The target was the YgjP-like metallopeptidase domain-containing protein from Spirosoma endophyticum.

Target sequence: MSKRWGSCTRTNAIILNPDLIKLPYTLIDYVIVHELCHTKVKSHAKEFWAELSHYMPNWRELDEWLSRYRV

Starting minibinder sequence: SERAAIERLRSRARAAARAGDIEALEDAYGDFVNYWVRLYLSRFGGSRGSLRERLRFLESFDRESTRLLREALEILRRQ

Predicted structure:
């Protein structure tokens, strides 16, 4: 997922781009779940993607869909 | 209840911190985050709820996770 839509700080605060209001809720929920999972795993390592796949098995489709939106 | 489940996870984190067991603390925090992800999907899955409700949920998560980590760090610093 692109950091343009959200990020997780070293103190585990989640910061969301306000342009998120332009997305359908399915994609808003993908961004939010992605950032929540990231608070456990601070990198996009294999463990992070395994965890995200547990909650959202179609995350690759969602990430591709999200990439079509301009920030 | 959701409050009781969250408190059990906080108690696990405090116990891990008292033992100086960083791996156990990380496990407790991971389970805490997993529980919040399940709550999120239960509440908002299927495009239910408003954006405002989602933001309030995230504010609650931020507050509760910060409190958990702050308490654990305080205990560790007393070591």
């Amino acid at each position: 997922m692109s950091k343009r839509w959200g990020s997780c700080t070293r103190t585990n605060a989640i910061i969301l781009n306000p342009d998120l209001i332009k997305l359908p809720y399915t994609l808003i929920d993908y961004v939010i779940v992605h950032e929540l999972c990231h608070t456990k795993v601070k990198s996009h390592a294999k463990e992070f993607w395994a965890e995200l796949s547990h909650y959202m098995p179609n995350w690759r489709e969602l990430d591709e869909w999200l990439s079509r939106y301009r920030v | 209840s959701e409050r009781a489940a969250i408190e059990r996870l906080r108690s696990r984190a405090r116990a891990a911190a008292r033992a100086g067991d960083i791996e156990a603390l990380e496990d407790a925090y991971g389970d805490f985050v997993n529980y919040w992800v399940r709550l999120y999907l239960s509440r908002f899955g299927g495009s239910r709820g408003s954006l405002r409700e989602r933001l309030r949920f995230l504010e609650s998560f931020d507050r509760e996770s910060t409190r958990l980590l702050r308490e654990a760090l305080e205990i560790l610093r007393r070591q």

All structures and outcomes were computed rather than measured, with the effect of each sequence change inferred from a prediction of the interface.

The first design carried V37D, and its predicted binding was far weaker than that of the starting sequence. Val37, in the binder's second helix, had rested against Leu36 and Tyr55 of the target. With aspartate there, the binder could not be placed reliably. Burying a carboxylate among nonpolar groups strips away its water without supplying a partner, which probably explained the loss. The starting sequence remained the incumbent.

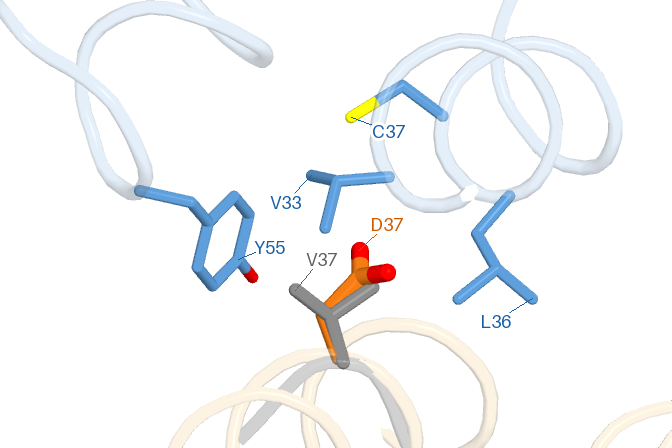
V37D near target Val33, Leu36, Cys37 and Tyr55, with the old side chain in gray, the new one in orange and target residues in blue. These views use one predicted model apiece and draw its polar contacts as dashes; the text counts only contacts that most of the models share.

The outcome of Y29E, also in the second helix, was an improvement in predicted engagement. The binder's Tyr29 had formed a hydrogen bond with Asn12, on a target strand, whereas the glutamate lay against target Val41. This exchange did not obviously account for the gain, but it suggested that the hydrogen bond was expendable. The Y29E design became the incumbent.

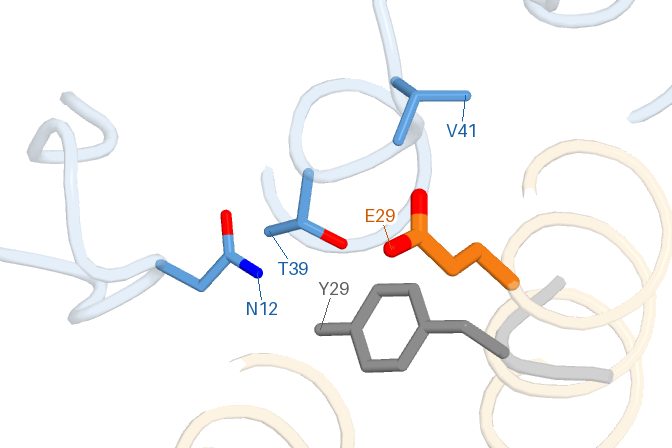
Y29E with target Asn12, Thr39 and Val41.

Once E29D and L41M were introduced together, computed affinity fell. Shorter by one methylene, the binder's Asp29 lost the contact with target Val41 and only grazed Lys40. Binder Leu41, in the second helix, had met target Val33 and Tyr55, while the more flexible methionine lay against Met56 instead. A new backbone hydrogen bond between binder Asn34 and target Tyr55 was evidently too little compensation. Either substitution could have been responsible, and neither was kept.

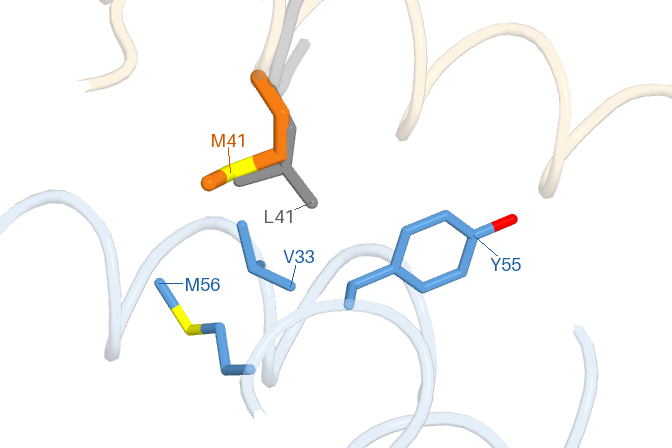
L41M with target Val33, Tyr55 and Met56.

Carrying V37D, now alongside Y29E, the binder was predicted to attach far less firmly than the incumbent. The valine's contacts with target Leu36 and Tyr55 again gave way to a complex with no dependable arrangement. The improvement at position 29 did not appear to offset a charge in this hydrophobic site, and valine stayed.

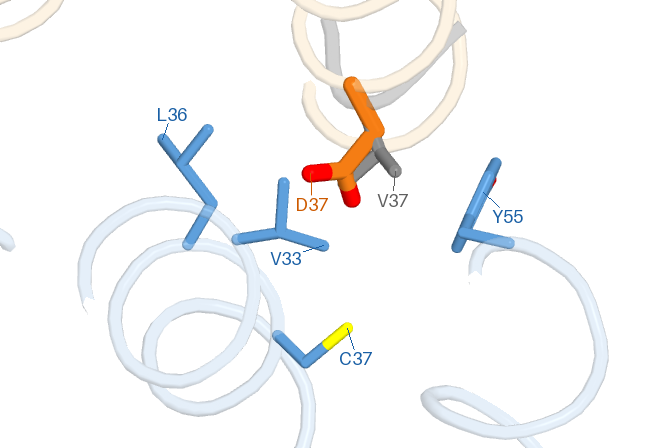
V37D with target Val33, Leu36, Cys37 and Tyr55.

The design bearing L58F underperformed the incumbent by a wide margin in modelled binding. Leu58, in the binder's third helix, had fitted against Ile32 and Leu36 on a target helix. Phenylalanine retained these neighbors and also reached Ile14 and Leu16 on a strand, so the contacts alone did not explain the decline. The broad, rigid ring may have fitted this aliphatic surface poorly despite touching more of it. Leucine was retained.

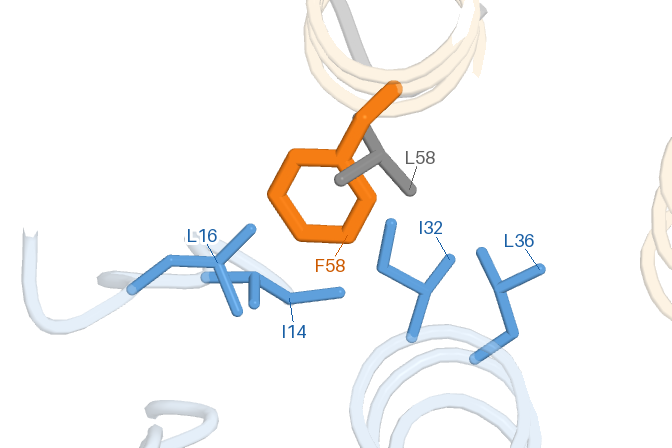
L58F with target Ile14, Leu16, Ile32 and Leu36.

For R38E, the predicted verdict was neutral. Both arginine and glutamate at this second-helix position leaned against target Tyr55. Since reversing the charge made little difference, the contact probably relied on the methylene groups that the two side chains share. The incumbent kept Arg38.

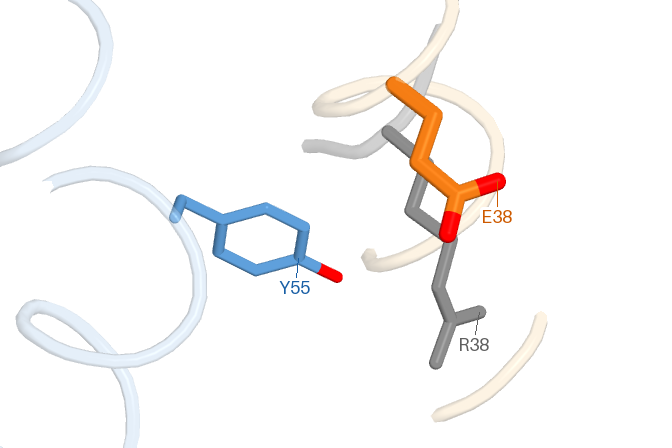
R38E with target Tyr55.

The next design combined E26K and G30E in the second helix, and its computed binding was weaker than the incumbent's. Binder Glu26 had lain against target Val41, but the lysine found no lasting partner. At position 30, glycine had only brushed target Lys40, and glutamate made fuller contact with it. Losing the Val41 contact, or bringing a positive charge toward the Lys40 region, may have outweighed that addition, although the two effects could not be separated. Both substitutions were dropped.

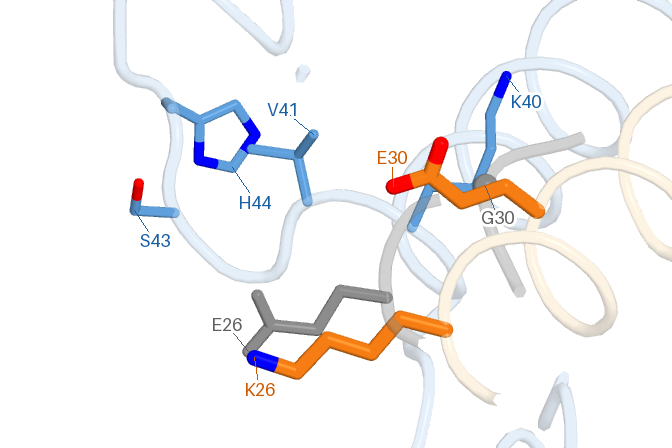
E26K and G30E with target Lys40, Val41, Ser43 and His44.

Pairing E26D with L41V resulted in a loss of predicted engagement. Each shortened a binder side chain while preserving its character. Asp26 no longer held the contact with target Val41, and the valine at binder position 41 scarcely reached target Val33 and lost Tyr55. Insufficient reach was a plausible cause at either site, with no way to apportion it. The incumbent stood.

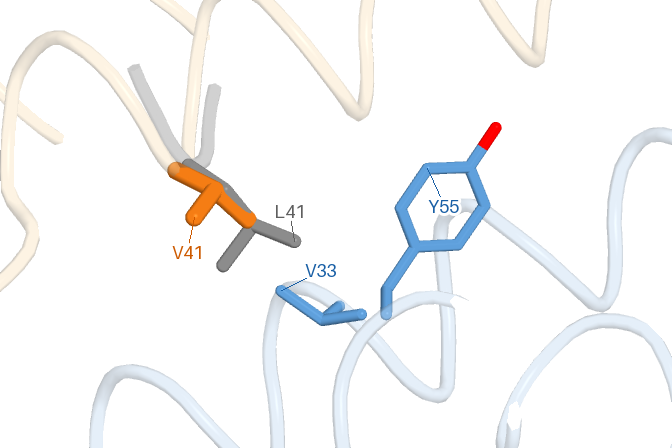
L41V with target Val33 and Tyr55.

With V37I and D62E in the sequence, modelled affinity rose. Isoleucine preserved the valine's contacts with target Leu36 and Tyr55 and extended to Cys37. In the binder's third helix, Asp62 had only skimmed target Asn12 and Ala13, whereas glutamate settled against both. Binder Leu58 also gained a contact with target Ile14. Each substitution added one carbon without changing chemical class, and together they seemed to fill the interface more completely. Neither could be credited alone, and both passed into the new incumbent.

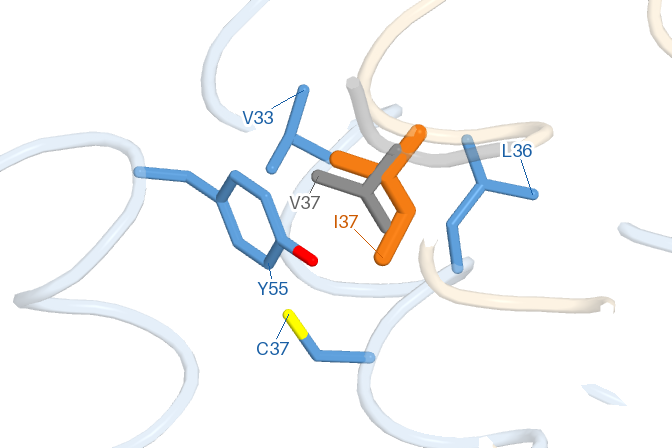
V37I with target Val33, Leu36, Cys37 and Tyr55.

Given N34E, the binder was expected to hold the target more firmly. Asn34, in the second helix, had touched target Lys40 and formed hydrogen bonds with both it and Tyr55. Glutamate gave these up and lay against Tyr55. A negative charge in the vicinity of Lys40 may have helped, although no salt bridge appeared and the contacts left the gain largely unexplained. N34E joined the incumbent.

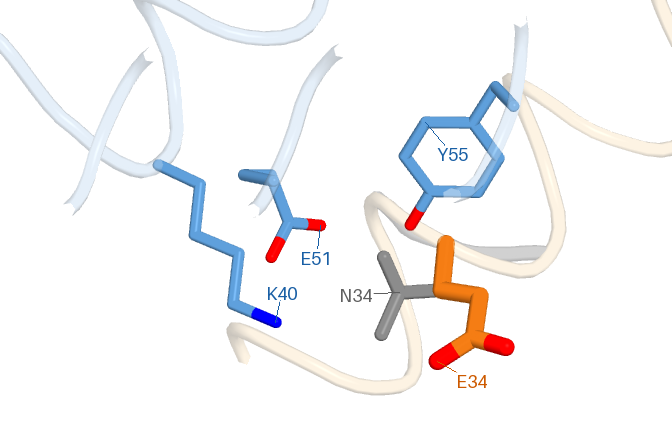
N34E with target Lys40, Glu51 and Tyr55.

The E62H design matched the incumbent in predicted binding. Where glutamate had met target Asn12 and Ala13, histidine kept Ala13 and formed a hydrogen bond to the backbone of Thr11, in the adjoining loop. Meanwhile, binder Phe61 and Ser65 lost contact with Asn12. The gains and losses may have cancelled, and a negative charge seemed unnecessary here. Glu62 remained.

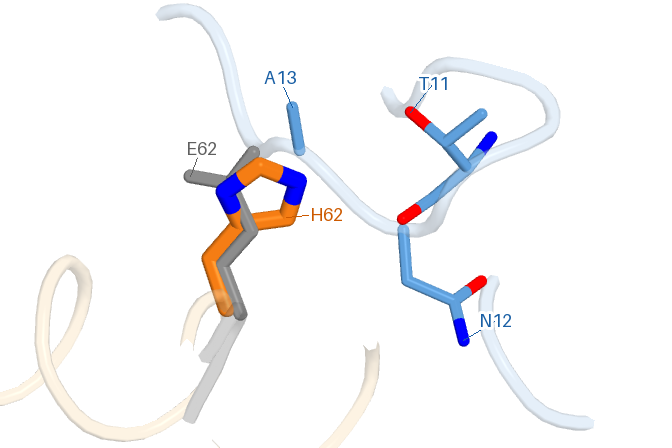
E62H with target Thr11, Asn12 and Ala13.

E34R was computed to destabilize the complex. Like glutamate, arginine lay against target Tyr55, and it added a salt bridge to target Glu51. However, it also brought a positive charge close to target Lys40, and binder Ser65 lost its packing against Asn12. Repulsion from the lysine probably outweighed the salt bridge, a reading consistent with glutamate having surpassed both neutral asparagine and positive arginine. The incumbent kept Glu34.

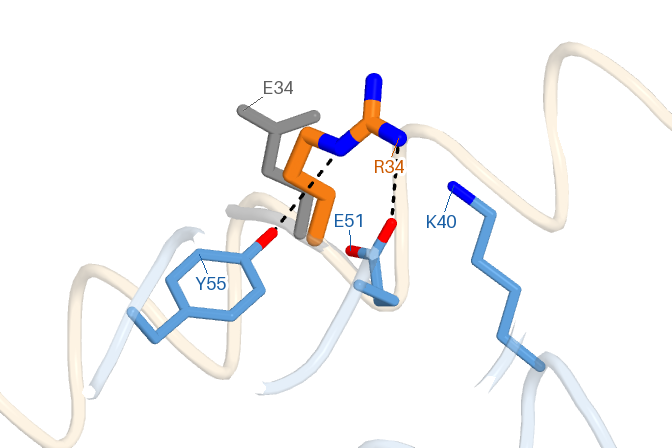
E34R with target Lys40, Glu51 and Tyr55.

When L69F was assessed, its predicted binding was on par with the incumbent's. Leu69, farther along the binder's third helix, had made only glancing contact with target Asn12, and phenylalanine made none that persisted. The position apparently lay too far toward the margin for extra hydrophobic bulk to matter, and the substitution was not adopted.

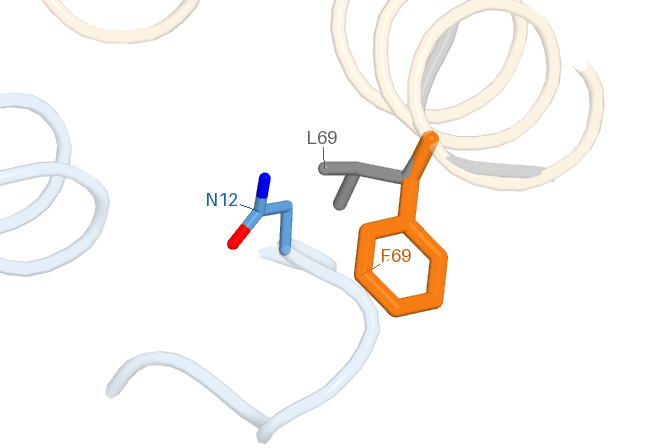
L69F with target Asn12.

L58F, introduced into the current incumbent, brought a large loss of modelled engagement. Leucine by then touched target Ile14, Ile32 and Leu36, and the ring added Leu16. Binder Glu62 gained a hydrogen bond to the backbone of target Ile14, but binder Tyr40 lost contact with Leu36, and both Phe61 and Glu62 lost contact with Asn12. These shifts suggested that the ring was accommodated at its neighbors' expense. Having fared badly in both backgrounds, phenylalanine seemed the wrong shape for the site, and Leu58 stayed.

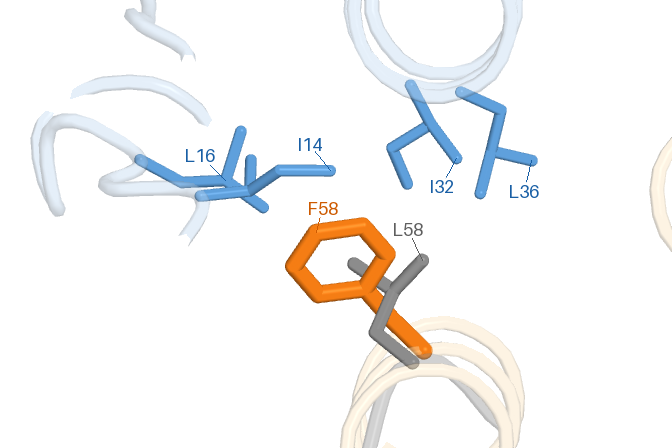
L58F with target Ile14, Leu16, Ile32 and Leu36.

After S65R, in the third helix, expected affinity was essentially unchanged. Serine had touched target Asn12 and formed a hydrogen bond with it, while arginine kept only the packing. Binder Leu58 lost contact with target Ile14, and Phe61 and Glu62 with Asn12. That these losses cost so little suggested that the contacts along the target's strand were readily rearranged. The incumbent retained Ser65.

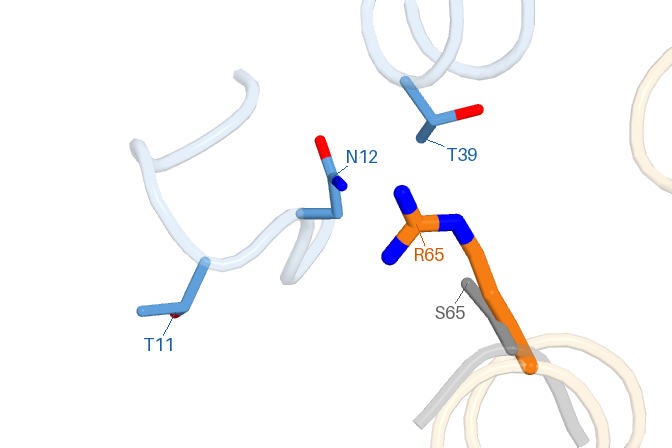
S65R with target Thr11, Asn12 and Thr39.

Carrying F61N, the binder was predicted to attach about as firmly as before. Phe61, in the third helix, had spanned target Asn12, Leu36 and Thr39, whereas the small, polar asparagine only grazed Leu36. Binder Val33 gained a contact with Thr39, while Glu62 and Ser65 lost their packing against Asn12. The new contact may have compensated in part, but the ring evidently mattered less than its position suggested. The substitution was not carried forward.

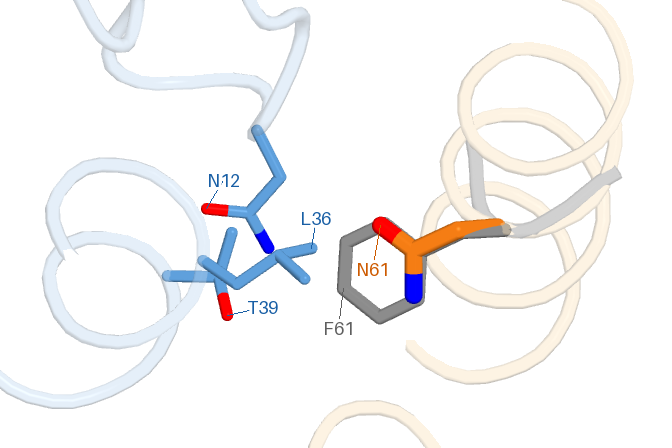
F61N with target Asn12, Leu36 and Thr39.

The best design overall therefore combined Y29E, N34E, V37I and D62E. It was predicted to bind far better than the starting sequence, through a confidently modelled interface.

Final sequence: SERAAIERLRSRARAAARAGDIEALEDAEGDFVEYWIRLYLSRFGGSRGSLRERLRFLESFERESTRLLREALEILRRQ

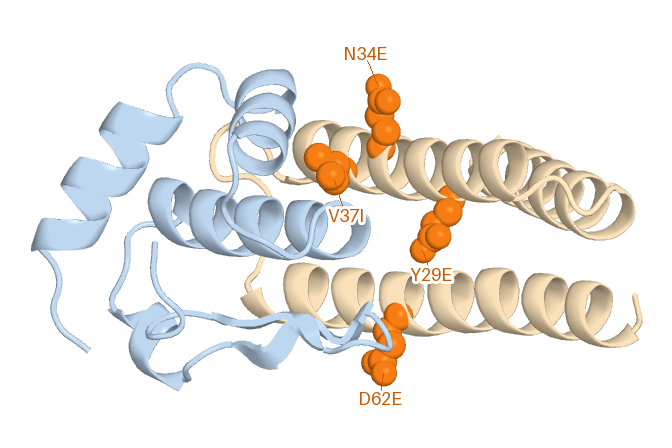
The whole final complex, with the target in pale blue, the binder in pale orange and the side chains that differ from the start as orange spheres.

Taken together, the predictions favored a binder that covered the target's hydrophobic surface at Ile32, Val33, Leu36 and Tyr55 with well-fitted side chains. Position 37 called for a branched aliphatic residue, isoleucine in the best design, and position 58 for leucine. Aspartate at the former and phenylalanine at the latter were the clearest things to avoid. Leucine at 41 and glutamate at 26 were worth preserving, although their replacements were tested only in pairs.

Binder Tyr40 covered the same surface and formed a hydrogen bond with target Asp29. Binder Arg54 made a salt bridge to that aspartate while resting against Tyr25 and Ile32, and binder Leu51 met Ile21 and shared a backbone hydrogen bond with Tyr25. These interactions were present in both the starting and final designs, but their importance was never tested by substitution.

Around the hydrophobic center, the predictions favored glutamate at binder positions 29 and 34 and disfavored a positive charge at 34, close to target Lys40. Positions 38, 61, 62, 65 and 69 tolerated the alternatives tried, with glutamate and histidine serving about equally at 62. Throughout, suitable shape and charge were better guides to predicted binding than added contacts or hydrogen bonds.